The starting design is a 64-residue helical minibinder that lays its third helix across strands and loops of a transposase IS4-like domain-containing protein from Pseudomonadales.

Target sequence: MAHLQPFEMVFDVAGEQVTVTFEFSFHCFTDDKGNGPLQRFRHETRYFCADRYHCSKQLRDYIERRFYRGMAVPYYVENSQRYFCLDLHDYAIFFSISKPLNTTNLLKLRVISAYDVATWGRTTLPRGKPHNVRYILEMRNTGKNI

Starting binder: SAEEEIMRMLRKILREGATEAEIRYVKSFIRRNNPPGRAQVYEIMLDGVILDYYDLEEERRALQ

Predicted complex (target, then binder):
């Protein structure tokens, strides 16, 4: 998927130049419903989903234009400080973020999936206190909890 | 509550992984207990933990 190729951005985060690498999961264009062609990755078998594929075409543009100044809500599983929902009003981006071992000013961000708010509604998005993405990047880059 | 049980199942998957049967059970539980939009959000959360489990397994092998 050409529009889902990894890319980097550099942000000014608390006076530091922080590099964020953006990677996209194959879940961005697949489902488990079996209506499309088979897709395999690692130990997962899924199917191409045209609706998800079309929704995912906006991901890079939204990230390049709206991520840094955006607001994201942490959602809680094991490490509540790692999983977020970026709310872009009519579109949301679910992502995880980690710091690779032994790195300085480098973060890895995996886009789990795009979310079509117009279709599924805003009331279904994770509830919680939103945080500035700049603050999230600062905390993750320094190993602190939010 | 259904949300608490869903989060418990997601935490277990992240730590230990899951078989295809276990993943189908979690999806069925999510879909039975939530309206479609909420179910989609929980399934995206499930997707995230599955992906992260496989990343952690790869990191563990690389460190051996």
């Amino acid at each position: 998927m050409a529009h889902l190729q990894p890319f980097e951005m550099v942000f000014d985060v608390a006076g530091e130049q922080v590099t964020v690498t953006f990677e996209f999961s194959f879940h961005c264009f697949t489902d488990d419903k079996g209506n499309g062609p088979l897709q395999r990755f690692r130990h997962e078998t899924r199917y191409f989903c045209a609706d998800r594929y079309h929704c995912s075409k906006q991901l890079r543009d939204y990230i390049e234009r709206r991520f840094y100044r955006g607001m994201a809500v942490p959602y809680y599983v094991e490490n509540s400080q790692r999983y977020f929902c970026l709310d872009l009003h009519d579109y949301a981006i679910f992502f995880s973020i980690s710091k690779p071992l032994n790195t300085t000013n480098l973060l890895k961000l995996r886009v789990i999936s795009a979310y079509d708010v117009a279709t599924w509604g805003r009331t279904t998005l994770p509830r919680g206190k939103p945080h500035n993405v700049r603050y999230i990047l600062e905390m993750r880059n320094t190993g602190k909890n939010i | 509550s259904a949300e608490e049980e869903i989060m418990r199942m997601l935490r277990k998957i992240l730590r230990e992984g899951a078989t295809e049967a276990e993943i189908r059970y979690v999806k069925s539980f999510i879909r039975r207990n939530n309206p479609p939009g909420r179910a989609q959000v929980y399934e995206i959360m499930l997707d995230g933990v599955i992906l992260d489990y496989y990343d952690l397994e790869e990191e563990r092998r690389a460190l051996q």

Along that helix, binder V41, I44 and M45 meet a patch that includes target Y75, F94 and Y115, while binder D47, D52, D55 and E58 pair with target arginines. The first helix leans on target V77 and E78, and the second reaches target D32. All structures and changes in binding described here are predictions, not measurements.

The first design mutates the binder with G48→Y, which the calculation strongly disfavors. The glycine lies just within reach of target Y83 and I112, whereas the tyrosine version cannot be placed reliably. There may be too little room for a ring.

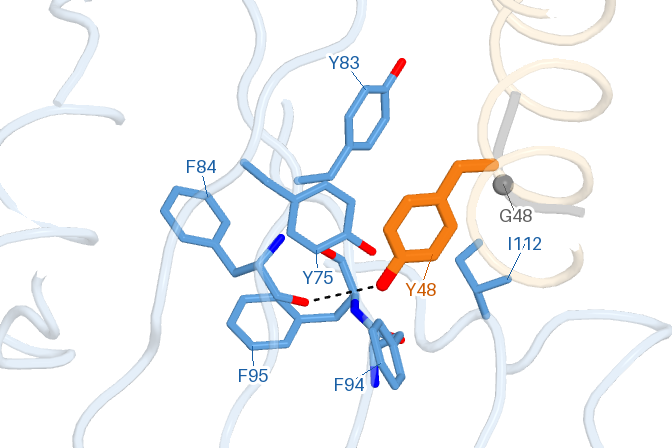
G48→Y near target Y83, F94 and I112, with the old residue gray, the new one orange and target residues blue. Dashes in these pictures mark polar contacts in a single prediction; the text follows the consensus of the predictions, so the two can differ.

G48→W is disfavored, though less severely. The tryptophan contacts target Y75, Y83, F94, F95 and I112, but binder R38 loses its hydrogen bonds to the backbone of target T123 and T124. Fitting the ring probably shifts the helix.

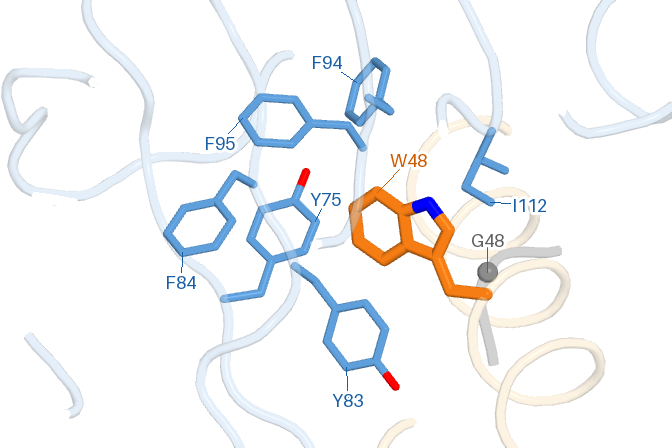
G48→W among target Y75, Y83, F94, F95 and I112.

With M45→S, the calculation turns sharply against the design. Methionine rests against target Y75 and P126, and serine leaves no dependable pose. A short polar side chain presumably cannot replace that hydrophobic contact.

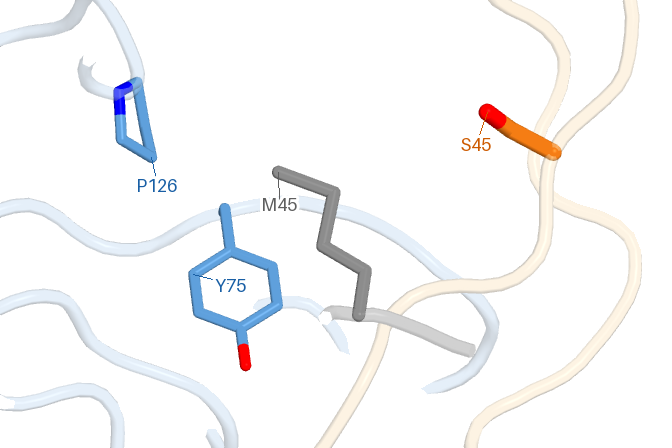
M45→S overlaid on the earlier pose, beside target Y75 and P126.

V49→Q is also heavily disfavored, with the binder's placement again uncertain. The original valine touches target V77, a nonpolar pairing that a longer, polar glutamine likely suits poorly.

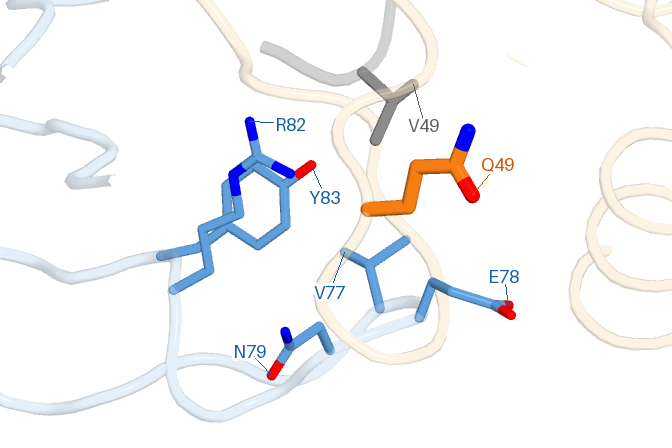
V49→Q overlaid on the earlier pose, near target V77, E78 and Y83.

Together, K27→R and G48→L are disfavored. Leucine nestles against target Y83, F95 and I112, but arginine drops the lysine's salt bridge to target D32 and remains near the positive target R46. Either mutation could be responsible.

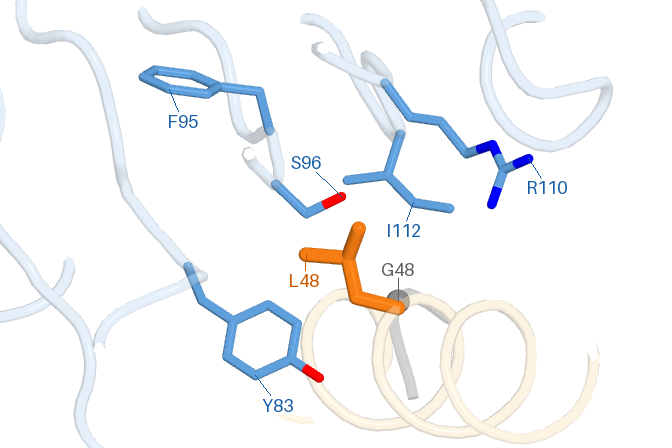
G48→L beside target Y83, F95 and I112.

The calculation disfavors I44→M. Isoleucine contacts target F94 and S113; methionine keeps F94 but trades S113 for Y115, and binder R38 loses its hydrogen bonds to the target backbone. The longer chain may fit this spot less well.

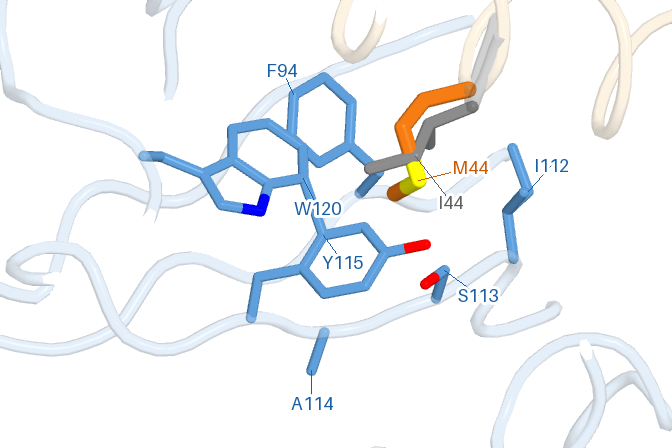
I44→M near target F94, S113 and Y115.

P36→L makes no appreciable difference to the prediction. The proline's contact with target W120 disappears and leucine finds no lasting partner, suggesting that this contact is dispensable. The working design is still the starting one.

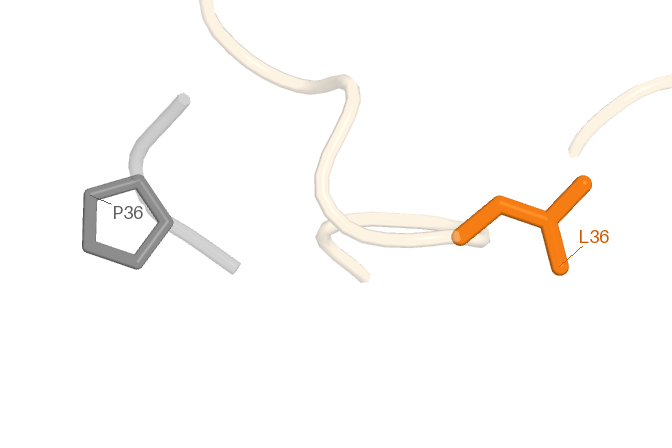
P36→L with the old binder overlaid on the new pose and no target residue close enough to draw.

I44→T is favored and becomes the working design. Threonine retains the contact with target F94 and lets go of S113, while binder V41 gains target L125. Threonine branches near the backbone like isoleucine but is smaller, so, given the methionine result, compactness may be what helps.

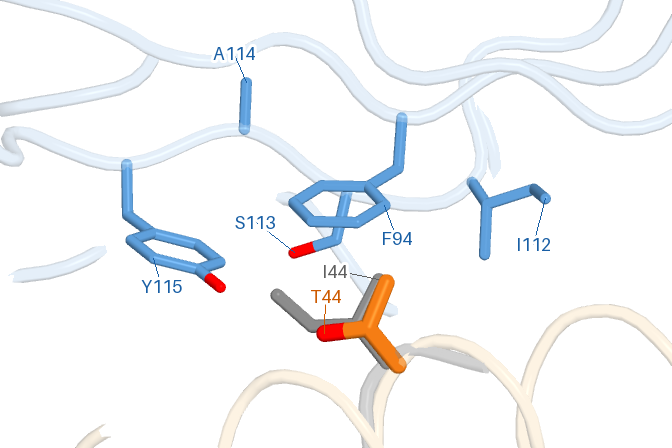
I44→T beside target F94, I112 and S113.

On this background, D52→E is strongly disfavored. Aspartate hydrogen-bonds to target Y83 and forms a salt bridge with target R110; glutamate only grazes target Y83 and S96. The charge is unchanged, but in this pose the longer side chain seems to miss its partners.

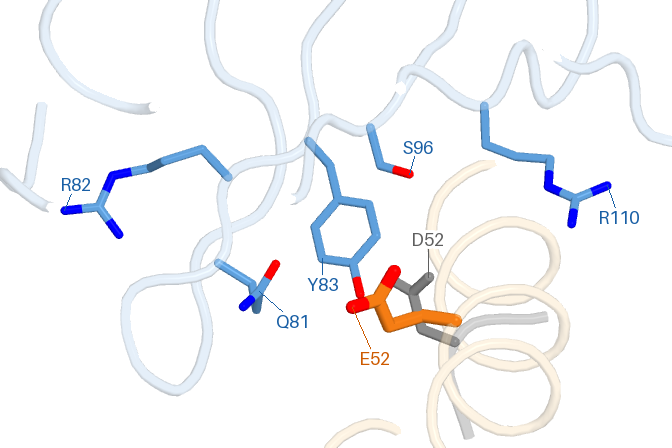
D52→E near target Y83, S96 and R110.

Q40→F is favored by the calculation and carried forward. In the working design, glutamine touches only target Y115, whereas phenylalanine lies against target R52, Y115 and W120. An aromatic ring plausibly suits these neighbors, offering a broad face to both their rings and the arginine.

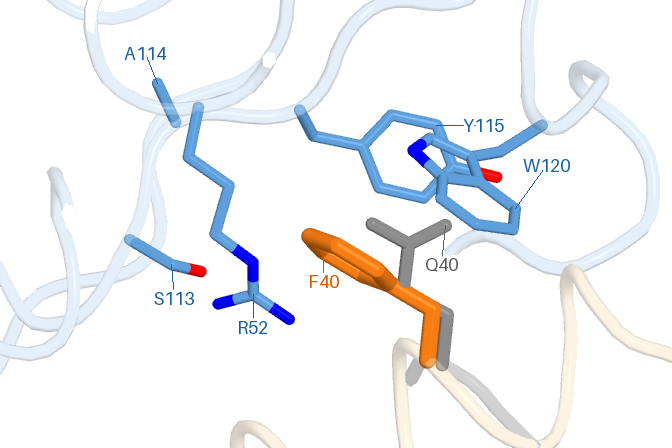
Q40→F among target R52, Y115 and W120.

Next come D52→E and L56→R together, a pair the calculation favors, so both join the working design. Glutamate keeps the aspartate's hydrogen bond to target Y83 and adds a salt bridge with target R82. Neither leucine nor arginine at binder position 56 holds a lasting target contact. Since D52→E was disfavored before, its effect appears to depend on context, perhaps binder F40 or R56, and neither mutation can take sole credit.

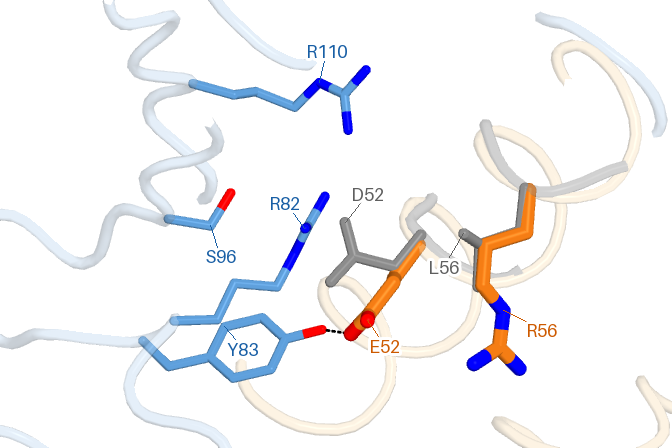
The D52→E and L56→R design, with target R82, Y83, S96 and R110.

D55→M is disfavored by a wide margin. Aspartate forms salt bridges with target R42 and R110, while methionine merely brushes target R82, S98 and R110. This positive patch appears to need a negative partner.

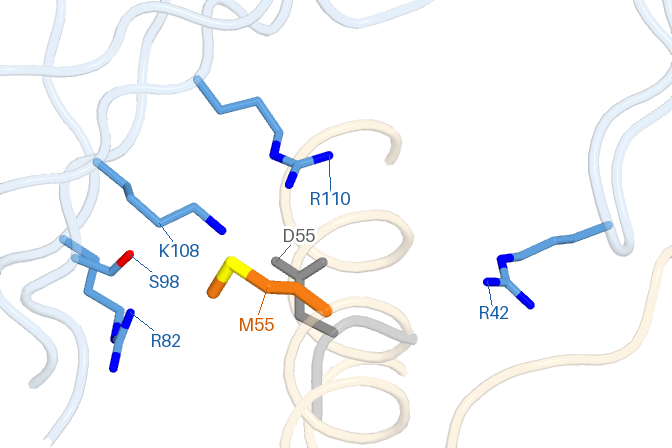
D55→M near target R42, R82, K108 and R110.

The calculation weighs heavily against D47→E. Both side chains touch target H27, but glutamate gives up the salt bridge to target R46. Escaping the like charge of target E44 does not seem to compensate.

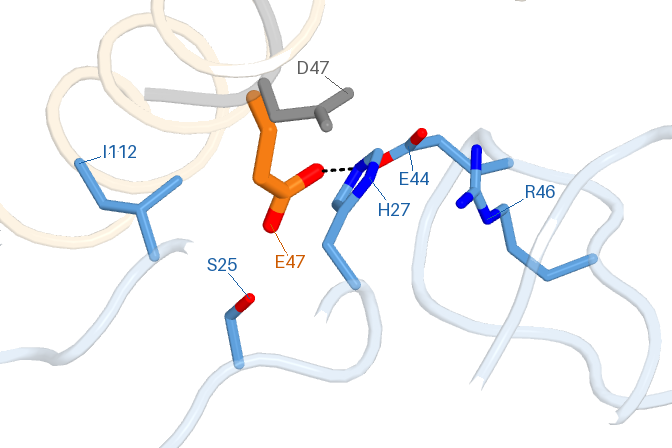
D47→E near target H27, E44 and R46.

D47→Y is disfavored too, by less. Tyrosine contacts target H27 and R46 and hydrogen-bonds to the latter, but cannot form a salt bridge. Both replacements suggest that a short acid pairs best with this arginine.

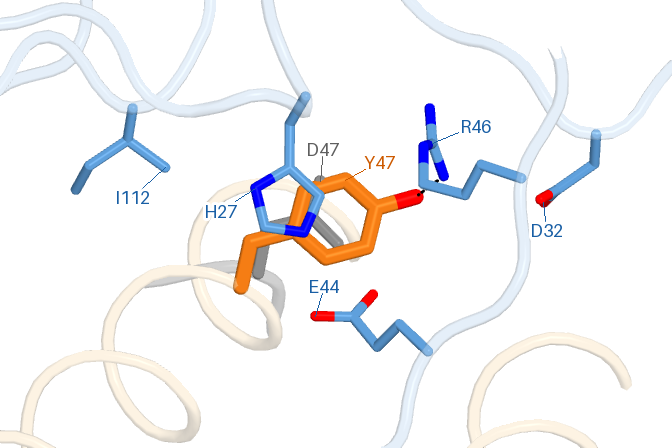
D47→Y beside target H27 and R46.

For L51→W, the result is strongly unfavorable. Leucine sits against target H27, F41 and R110, with a backbone hydrogen bond to target R42. Of those partners, tryptophan keeps only R110, turning instead to target E23, F24 and S25. It is probably too bulky for the leucine's niche.

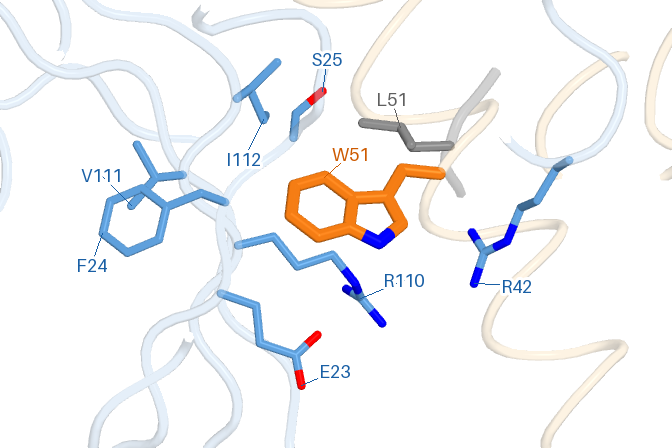
L51→W near target E23, F24, S25 and R110.

Combining E52→D with Y54→R is markedly disfavored. Aspartate keeps the hydrogen bond to target Y83 and switches its salt bridge from target R82 to R110. The new arginine loses the tyrosine's contacts with target R42 and H43 and only skims target E44. Losing the ring may be costly, but the two effects cannot be separated.

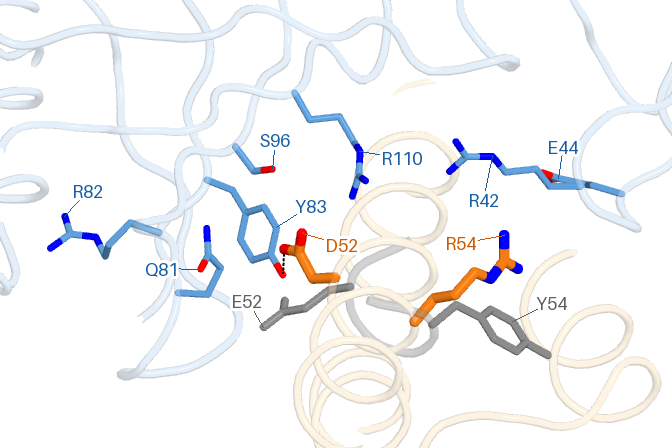
The E52→D and Y54→R design, with target R42, E44, R82, Y83 and R110.

The best design overall carries Q40→F, I44→T, D52→E and L56→R. The calculation favors it far above the start and models its interface with confidence.

Final binder: SAEEEIMRMLRKILREGATEAEIRYVKSFIRRNNPPGRAFVYETMLDGVILEYYDREEERRALQ

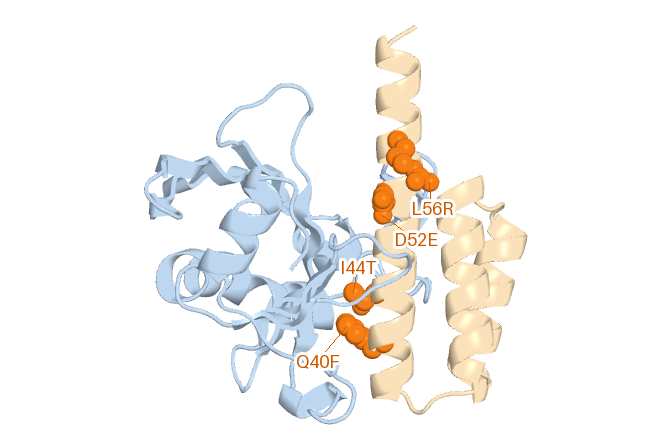
The final complex, with the target pale blue, the binder pale orange and side chains that differ from the start as orange spheres.

For this target, the predictions favor a helix that combines close-fitting side chains with well-placed acids. At one end, they prefer an aromatic ring at binder position 40 against target Y115 and W120, and a compact threonine at 44 beside target F94. The middle is best served by glycine at 48 and hydrophobic residues at 45, 49 and 51, facing target Y75, V77 and F41 respectively.

Aspartates at binder positions 47 and 55 are favored for pairing with target R46 and with target R42 and R110. An acid at 52 reaches target Y83, though glutamate is favored only in the company of binder F40 and R56. Binder Y54 is tentatively worth keeping, while P36 appears more forgiving. The predictions argue against bulk at 48 or 51, the polar replacements tried at 45 and 49, and any mutation that breaks the salt bridges at 47 or 55, even one that preserves the charge.